Biochemist: A tryptophan on a helix stands out at this site: a broad aromatic surface, with a glycine-rich loop and a lysine also in reach. The target is a C40 family peptidase from Alicyclobacillaceae, one of a family of cysteine peptidases that often cut bacterial cell-wall peptides.
Target sequence: MPSASWQTKYNAVLRVAKSKLGTPYIWGHNEDRGQKGFDCSNYTEYVYHHALGYKFSTSSQVQGKSVGWKVAKANMRPGDLLIFDNGKHVGIYIGNNEMIQEGGGAGKVAYMKLGKGYYWGKHLTAVKRMF
Starting binder, 77 residues: MTLNDVLKAIGREARDRGLRAVIEWPGSRGDRPWIWVFFMRDDDVVHALESSIRKDDPRDIARFERAARRLLRELER

Predicted complex (target, then binder):
């Protein structure tokens, strides 16, 4: 899909991300390896891998430092990889001040709010464009 | 006092305050697990504590316990 439109890529990302809603948080797990569950950065890698064929580190620290390219928070758009607390947590932006992510207090793949007054919104440290 | 004992006590104190403690283990470096305790109200994170702890080190456990209890006191209105 390297030449596909942004909208086509985002639709694929969102479809894969939502297909795993409710999947339990299990550190170090990735369903790509036949394991049940994910942690935060295995989930993000799984989603972009299955949606777009990307392959990258399952370390949230490396995702914060080396994956994608950095954009200003003001230019955040659906499909962007969100980096929290300098790489301690990650999620996928889905618009409307919401993300889909694994763990982050939910213990599972779940939506989390990012707007003013919400915990994860205050903890955003970088936005990474992935496509 | 073990880390498990501390986590159980923190969970009970959170429930006494109308919160739910969710424990997540986002990683480790060698023998130092990386723990996150989230204090939840419904689906929203009210506060969280992240720490790198040697599980058998009483000083790490005591420091973590003090930090968690202080957060719970700060969340009281």
């Amino acid at each position: 899909m390297p030449s596909a439109s942004w909208q086509t890529k985002y639709n694929a990302v969102l479809r894969v991300a939502k297909s795993k809603l409710g999947t339990p948080y299990i550190w170090g797990h990735n369903e790509d390896r036949g394991q049940k569950g994910f942690d935060c950065s295995n989930y993000t890698e799984y989603v972009y891998h299955h949606a777009l064929g990307y392959k990258f580190s399952t370390s949230s620290q490396v995702q914060g430092k080396s994956v994608g390219w950095k954009v200003a928070k003001a230019n955040m758009r659906p499909g962007d990889l969100l980096i929290f607390d300098n790489g301690k947590h990650v999620g996928i932006y889905i618009g409307n001040n919401e993300m889909i992510q694994e763990g982050g207090g939910a213990g599972k793949v779940a939506y989390m709010k990012l707007g003013k007054g919400y915990y994860w919104g205050k903890h955003l440290t970088a936005v990474k464009r992935m496509f | 006092m073990t880390l498990n004992d501390v986590l159980k006590a923190i969970g009970r104190e959170a429930r006494d305050r109308g919160l739910r403690a969710v424990i997540e283990w986002p990683g480790s470096r060698g023998d130092r697990p990386w723990i996150w305790v989230f204090f939840m109200r419904d689906d929203d994170v009210v506060h969280a504590l992240e720490s790198s702890i040697r599980k058998d080190d009483p000083r790490d456990i005591a420091r973590f316990e003090r930090a968690a209890r202080r957060l719970l006191r700060e969340l009281e209105r």

Structural biologist: That tryptophan is the target's Trp120, the loop runs through Gly103 to Gly107, and the lysine is Lys88. The binder meets them with three strands. Everything here, structures and binding effects alike, is a computed estimate that still needs experimental confirmation.

Biochemist: Take the first strand and the third. The binder's Glu24 reaches the glycine loop, Gly27 lies near the target's Trp27, and Ala48 rests on Tyr119. What does a mutant with p.Glu24His, p.Gly27Gln and p.Ala48Trp do?

Structural biologist: It underperforms the current lead in silico, so the starting design stays. Glu24's side chain hydrogen-bonds to the backbone of Gly104, Gly105 and Gly107; His24 keeps only its contacts with Tyr25 and Gly103. Gln27 gains Trp27, and Trp48 adds Lys88 and a hydrogen bond to Tyr119. Losing Glu24's bonds may outweigh those gains, though the three replacements can't be separated.

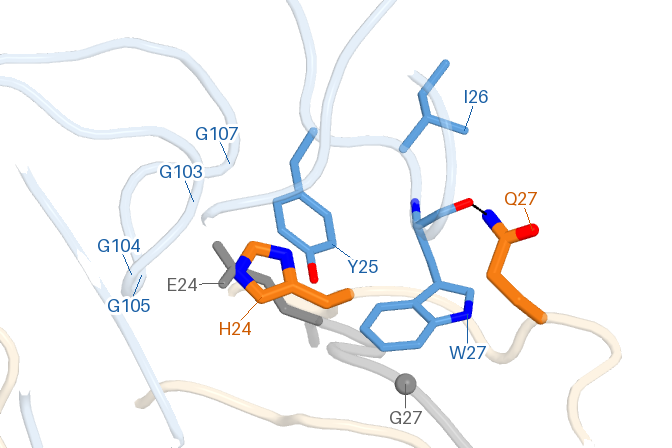
Close-up of p.Glu24His and p.Gly27Gln, with old side chains gray, new ones orange and target residues, including Tyr25, Trp27 and Gly103, blue. In every panel, a dashed line is a polar contact in that particular model; the discussion ignores those that don't recur across predictions.

Biochemist: Now p.Glu24Asn, p.Phe38Leu and p.Val45Glu together. Phe38, on the second strand, lies against the target's Gly104, Gly105 and Trp120; Val45, on the third, touches Tyr119.

Structural biologist: Predicted affinity is far lower, and the lead is unchanged. The model gives no trustworthy placement for this mutant, so its new contacts can't be read. One plausible factor is Glu45, which puts a charge where a nonpolar side chain met an aromatic ring, but nothing isolates it from the other two.

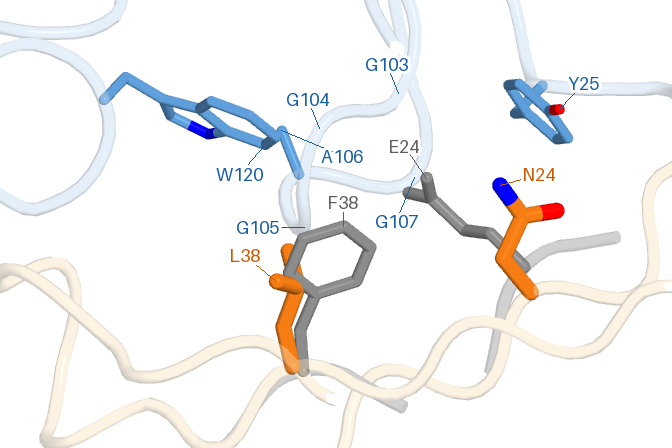
Close-up of p.Glu24Asn and p.Phe38Leu, the mutant laid onto the earlier design's pose, near the target's Gly103, Gly104, Gly105 and Trp120.

Biochemist: What about p.Trp25Thr, p.Trp34Leu and p.Val45Tyr? The binder's Trp25 bonds to the target's Tyr25 through its backbone, while Trp34 lies against Lys88.

Structural biologist: This mutant also falls far behind the current lead in silico and is dropped. Again there is no reliable pose. Tyr45 is much larger than valine and may crowd the surface around Tyr119, but that is only an inference, and the blame could lie with any of the three.

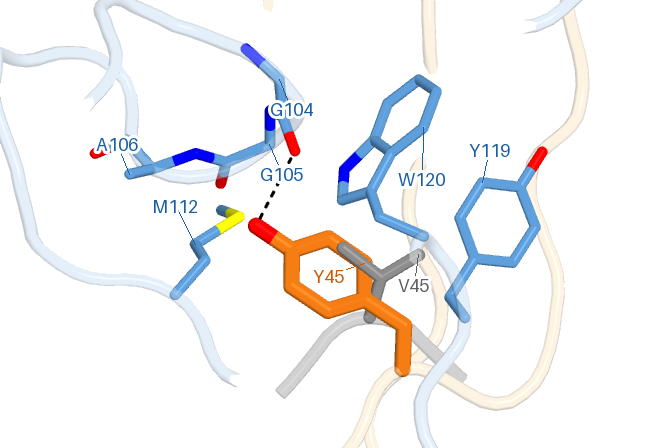
Close-up of p.Val45Tyr near the target's Met112, Tyr119 and Trp120.

Biochemist: Trp36, mid-strand, spans the target's Lys88, His89 and Trp120. Asp43 sits in a loop, just grazing Met112. How does p.Trp36Val with p.Asp43Ser and p.Ala48Trp fare?

Structural biologist: Predicted affinity is lower, and the starting design remains the current lead. Val36 holds no steady contact with the target, and Ser43 grazes Met112 as Asp43 did. Trp48 gains a hydrogen bond to Tyr119, and Val45 reaches Trp120, but the binder's Trp34 and Glu50 both lose Lys88. Valine offers neither an aromatic ring nor a polar group, which may explain part of the drop.

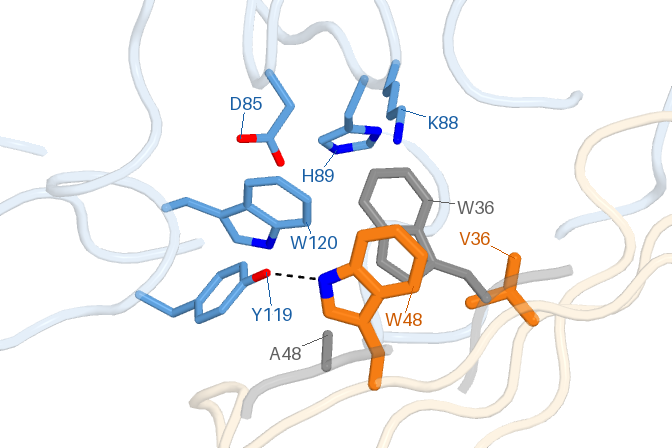
Close-up of p.Trp36Val and p.Ala48Trp near the target's Lys88, His89, Tyr119 and Trp120.

Biochemist: A single replacement, then: p.Met40Asp. Met40, on the second strand, covers the target's Gly105.

Structural biologist: On its own, it makes the mutant underperform by a wide margin in silico. The lead stands. No dependable pose comes out, so the contacts are silent, but swapping a nonpolar side chain for a charged one is a likely cause.

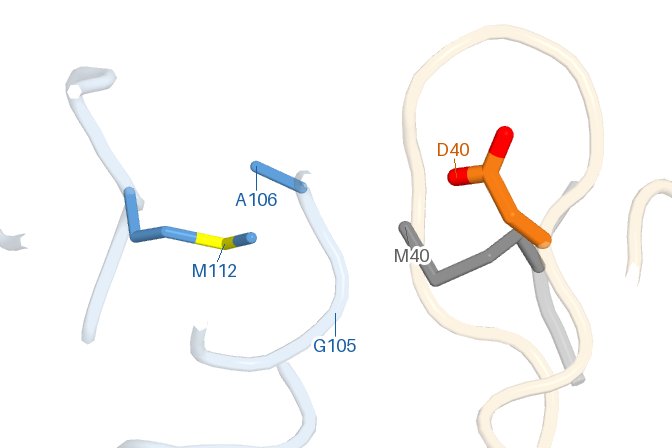
Close-up of p.Met40Asp near the target's Gly105, Ala106 and Met112.

Biochemist: And the mildest of changes, p.Phe38Tyr with p.Asp44Glu? Asp44 is on the third strand, against the target's Tyr118.

Structural biologist: The mutant underperforms in silico, and neither replacement is kept. Tyr38 still meets Gly104, Gly105 and Trp120, and Glu44 still meets Tyr118. The losses are elsewhere: Trp34 leaves Lys88 and Trp36 leaves Trp120. Tyrosine's added hydroxyl may be unwelcome, but this pair can't show it.

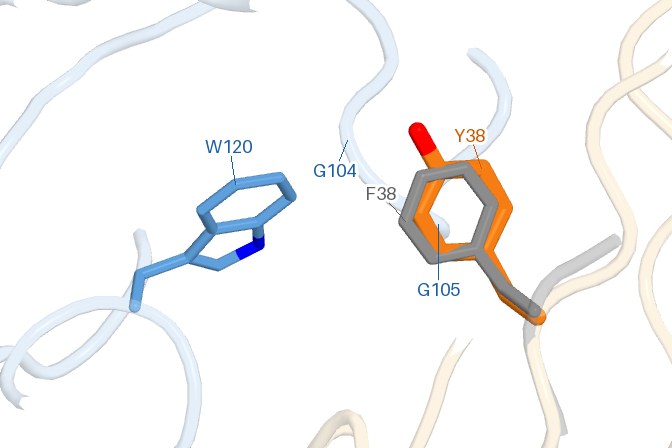
Close-up of p.Phe38Tyr near the target's Gly104, Gly105 and Trp120.

Biochemist: Does p.Val45Met, alone, use the space near Tyr119 better?

Structural biologist: Not by this prediction: affinity comes out lower, and Val45 stays. Yet Met45 touches more of the target, adding Met112 and Trp120 to Tyr119. The one recorded loss is Glu24's hydrogen bond to the backbone of Gly105. The longer side chain may cost more than its contacts return.

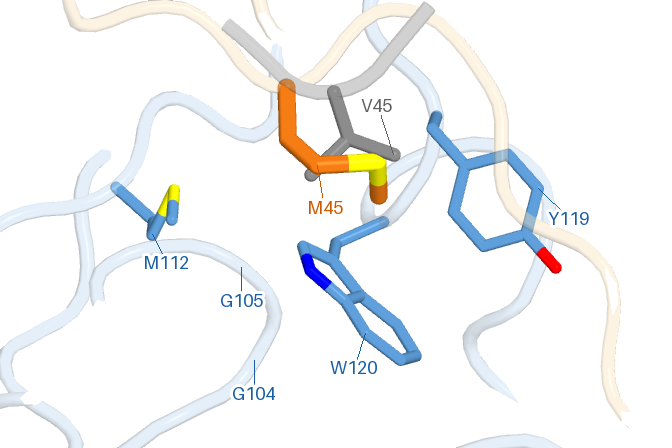
Close-up of p.Val45Met near the target's Met112, Tyr119 and Trp120.

Biochemist: Val22 is at the edge of the first strand, only just near the target's Gly105. What does p.Val22His change?

Structural biologist: Almost nothing in predicted affinity, so the current lead is kept. His22 settles against Gly105, but Pro26 loses its backbone hydrogen bond to Trp27 and Trp36 loses Trp120. Gain and losses may simply offset each other.

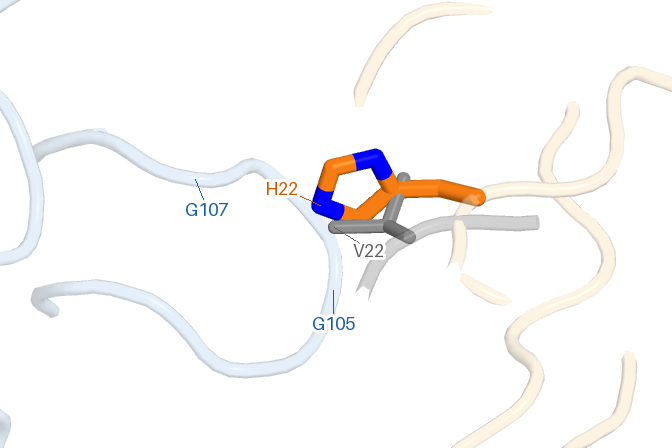
Close-up of p.Val22His near the target's Gly105 and Gly107.

Biochemist: Consider p.Pro26Leu with p.Asp44Glu. Pro26 bonds to the target's Trp27 through its backbone.

Structural biologist: This mutant outperforms in silico and becomes the current lead, carrying Leu26 and Glu44. Leu26 keeps the backbone bond to Trp27, and Glu44 keeps both its negative charge and its contact with Tyr118. Trp34 loses Lys88. The listed contacts don't explain the gain, nor which replacement brings it.

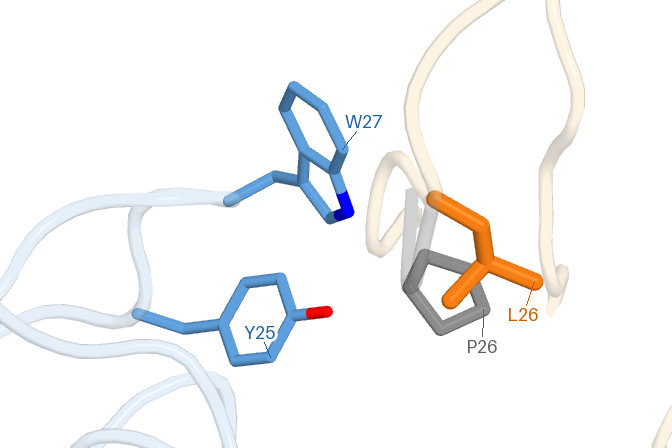
Close-up of p.Pro26Leu near the target's Tyr25 and Trp27.

Biochemist: On that lead, what follows from p.Glu24Thr, p.Leu26Ile and p.Trp36Tyr?

Structural biologist: Predicted affinity is essentially level, so none is carried forward. Thr24 keeps Tyr25 and Gly103 but loses Glu24's hydrogen bonds to the loop backbone. Ile26 loses the backbone bond to Trp27, and Glu50 loses its salt bridge with Lys88. In return, Tyr36 hydrogen-bonds to Asp85 while still touching Lys88 and Trp120, the binder's Trp25 reaches Trp27, and Trp34 reaches Lys88. The new contacts may make up for the lost ones.

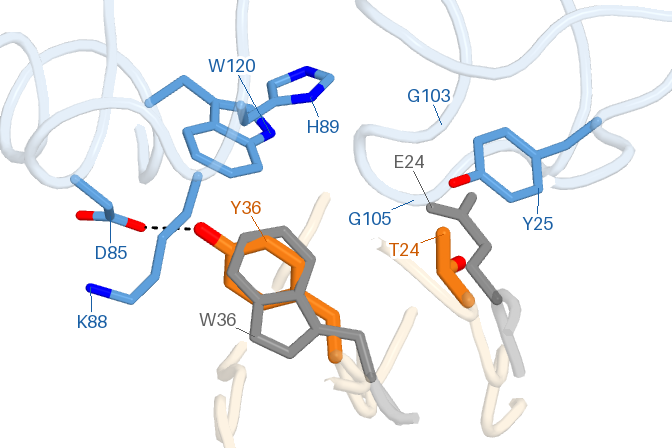
Close-up of p.Glu24Thr and p.Trp36Tyr near the target's Tyr25, Asp85, Lys88, Gly103 and Trp120.

Biochemist: Now p.Met40Phe, p.Glu44Ala and p.Glu50Lys. Glu50, on the third strand, is the salt-bridge partner of the target's Lys88.

Structural biologist: The mutant does far worse than the current lead in silico and is set aside. No pose is reliable enough to interpret. Lys50 would bring a positive charge towards Lys88, a probable source of repulsion, but the other two replacements may contribute as well.

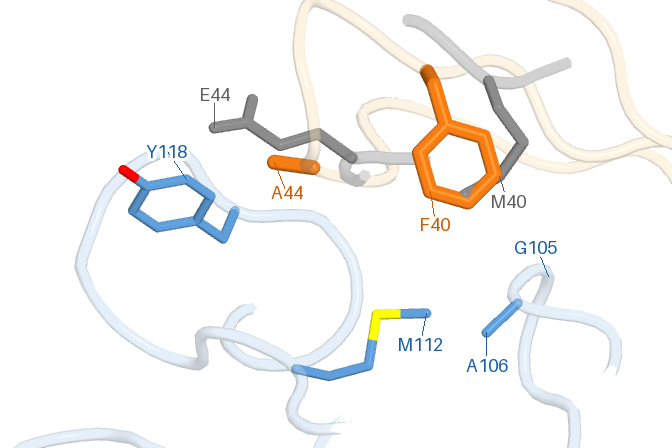
Close-up of p.Met40Phe and p.Glu44Ala near the target's Gly105, Met112 and Tyr118.

Biochemist: Same position, same charge, shorter side chain: p.Glu50Asp alone?

Structural biologist: Predicted affinity is higher, and Asp50 joins the current lead. It keeps both the contact and the salt bridge with Lys88. Leu26 now touches the target's Tyr25, Cys40 and His89, though it gives up its backbone bond to Trp27, and Glu24 leaves Tyr25. The shorter acid may let the strands settle closer, which would fit Leu26's new contacts.

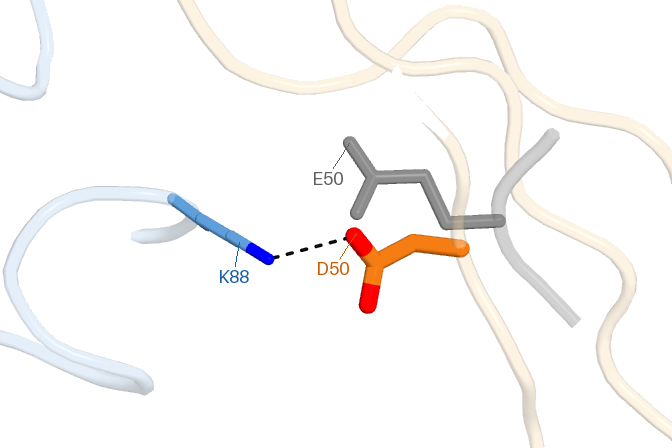
Close-up of p.Glu50Asp near the target's Lys88.

Biochemist: With that lead, what does p.Phe38Tyr do by itself?

Structural biologist: It underperforms heavily in silico, so Phe38 remains. Tyr38 touches the same Gly104, Gly105 and Trp120. Around it, Glu24 regains Tyr25 but loses a hydrogen bond to the backbone of Ala106, and Leu26 loses Tyr25 and Cys40. The only chemical change is one hydroxyl, so a polar group seems poorly suited here.

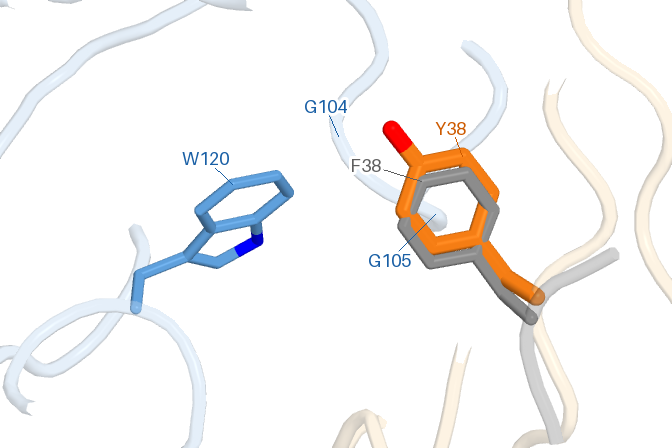
Close-up of p.Phe38Tyr, tested alone, near the target's Gly104, Gly105 and Trp120.

Biochemist: Then p.Pro33Trp, p.Trp36Lys and p.Met40Tyr. Pro33 touches the target's Trp27, and Trp36 now meets Lys88, Tyr119 and Trp120.

Structural biologist: Predicted affinity is far lower, and the lead doesn't move. Without a credible pose, the contacts explain nothing. Met40's flexible nonpolar chain may be hard to replace, since Asp40 fails alone and Phe40 fails in company, but this mutant doesn't isolate it.

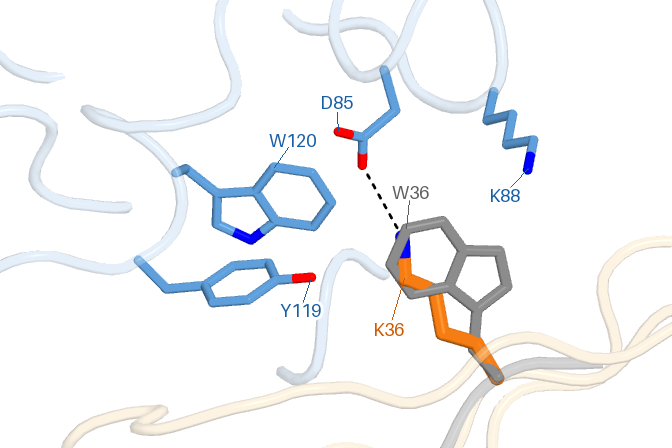
Close-up of p.Trp36Lys near the target's Asp85, Lys88, Tyr119 and Trp120.

Biochemist: What of p.Trp25Ile, p.Ser28Gln and p.His47Ala? Ser28 touches the target's Ser59 and bonds to Ser60 through its backbone; His47 is only marginally near Tyr119.

Structural biologist: The mutant outperforms in silico, and all three replacements enter the current lead. Ile25 keeps the backbone bond to Tyr25 and now touches Trp27, as does Gln28, which gives up the two serines. Ala47 stays marginal. Leu26 regains its backbone bond to Trp27, while Glu24 loses the one to Ala106. Fuller cover of Trp27's aromatic surface may help, but the credit can't be divided.

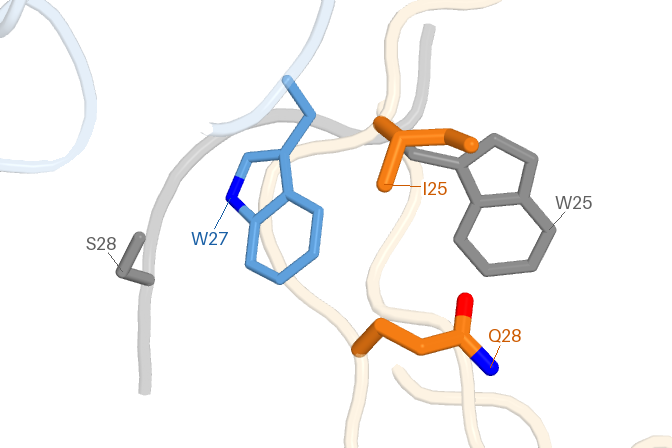
Close-up of p.Trp25Ile and p.Ser28Gln, the old binder laid onto the new pose, near the target's Trp27.

Biochemist: Can position 36 do without an aromatic ring? Try p.Trp36Arg.

Structural biologist: Apparently so: predicted affinity is about equal, and Trp36 is retained. Arg36 gives up Lys88, His89 and Trp120 but forms a salt bridge with Asp85 and a hydrogen bond to Tyr119. Opposite charges pairing may compensate for the lost aromatic contact.

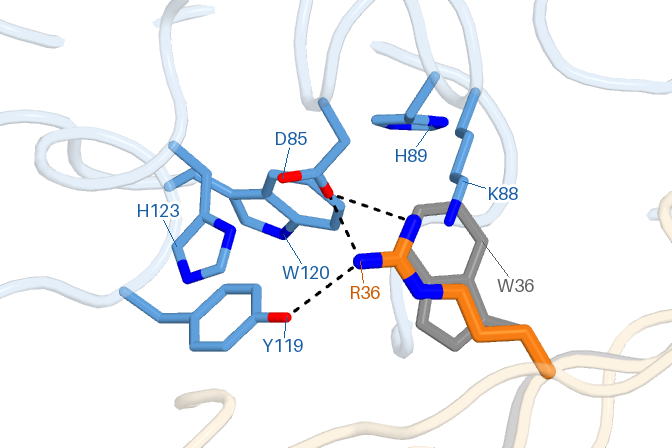
Close-up of p.Trp36Arg near the target's Asp85, Lys88, Tyr119 and Trp120.

Biochemist: And p.Ile25Ser with p.Trp34His?

Structural biologist: No real change in silico, so the lead keeps Ile25 and Trp34. Ser25 holds the backbone bond to Tyr25 but loses Trp27, as does Gln28, and His34 finds no steady partner. These side-chain contacts may therefore add little.

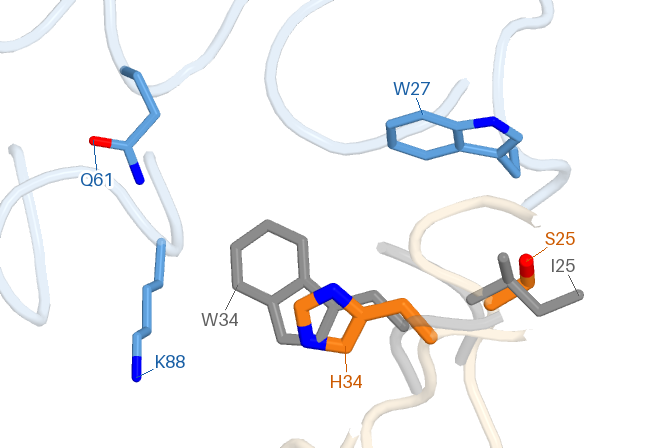
Close-up of p.Ile25Ser and p.Trp34His near the target's Trp27, Gln61 and Lys88.

Biochemist: Does p.Phe38Tyr look any better in this newer background?

Structural biologist: It still underperforms in silico, though not as heavily as in the previous lead. Phe38 stays. Tyr38 keeps all its direct contacts, and only Trp36's contact with His89 disappears. The hydroxyl again seems the likeliest fault.

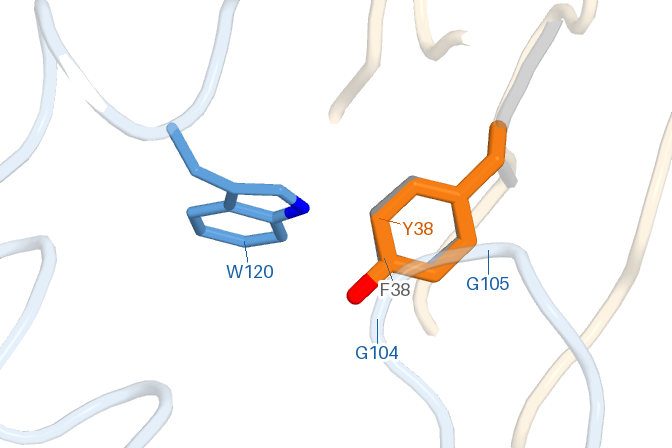
Close-up of p.Phe38Tyr in the later lead, near the target's Gly104, Gly105 and Trp120.

Biochemist: Finally, p.Glu44Trp, beside the target's Tyr118?

Structural biologist: Predicted affinity is lower, and Glu44 is kept. Trp44 holds Tyr118 and adds Lys113, so contact alone doesn't account for the result. Losing a negative charge near that lysine may.

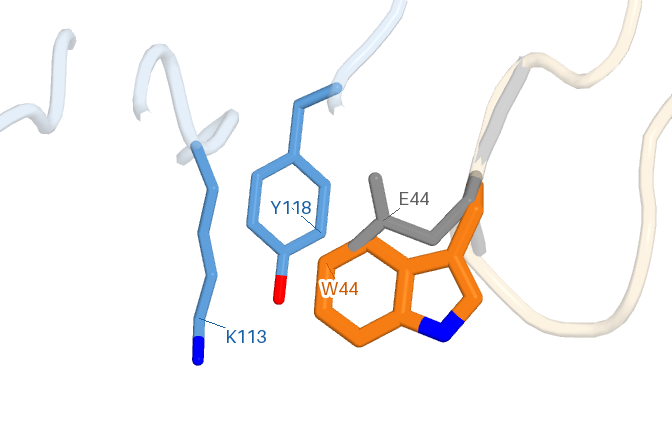
Close-up of p.Glu44Trp near the target's Lys113 and Tyr118.

Biochemist: So which design stands at the end?

Structural biologist: The one carrying p.Trp25Ile, p.Pro26Leu, p.Ser28Gln, p.Asp44Glu, p.His47Ala and p.Glu50Asp. It far outperforms the starting design in silico, with a confidently predicted interface.
Final binder: MTLNDVLKAIGREARDRGLRAVIEILGQRGDRPWIWVFFMRDDEVVAALDSSIRKDDPRDIARFERAARRLLRELER

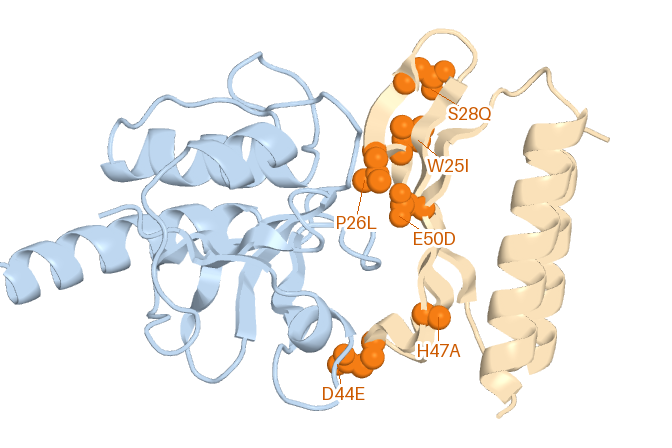
The whole final complex, target pale blue and binder pale orange, with the side chains that differ from the start as orange spheres.

Biochemist: What, then, does this target want from a binder?

Structural biologist: The predictions favor a nonpolar core on the second strand. Position 38 wants phenylalanine against Gly104, Gly105 and Trp120; tyrosine loses every time, twice as the only change. Position 40 wants methionine over Gly105: aspartate fails alone, and the aromatics fail only in mixed mutants.

On the third strand, position 50 wants an acid for Lys88, with aspartate predicted better than glutamate, and lysine looks risky. Position 45 favors compact valine by Tyr119, since methionine alone is worse. Position 44 favors glutamate over tryptophan. Alanine at 48 is a weaker preference, because tryptophan there is tested only in company.

Biochemist: And the first strand?

Structural biologist: Glu24 suits the glycine loop's backbone, yet the mutant with Thr24 holds level, so its necessity is unproven. Backbone bonds from positions 25 and 26 recur in the better designs, and Ile25, Leu26 and Gln28 arrive in winning groups whose credit is shared. Position 36 is adaptable: tryptophan or arginine serves, tyrosine holds level in company, and valine looks poor. Position 22 tolerates histidine. What to avoid, above all, is a charge at 40, a hydroxyl at 38, and the assumption that more contacts mean higher predicted affinity.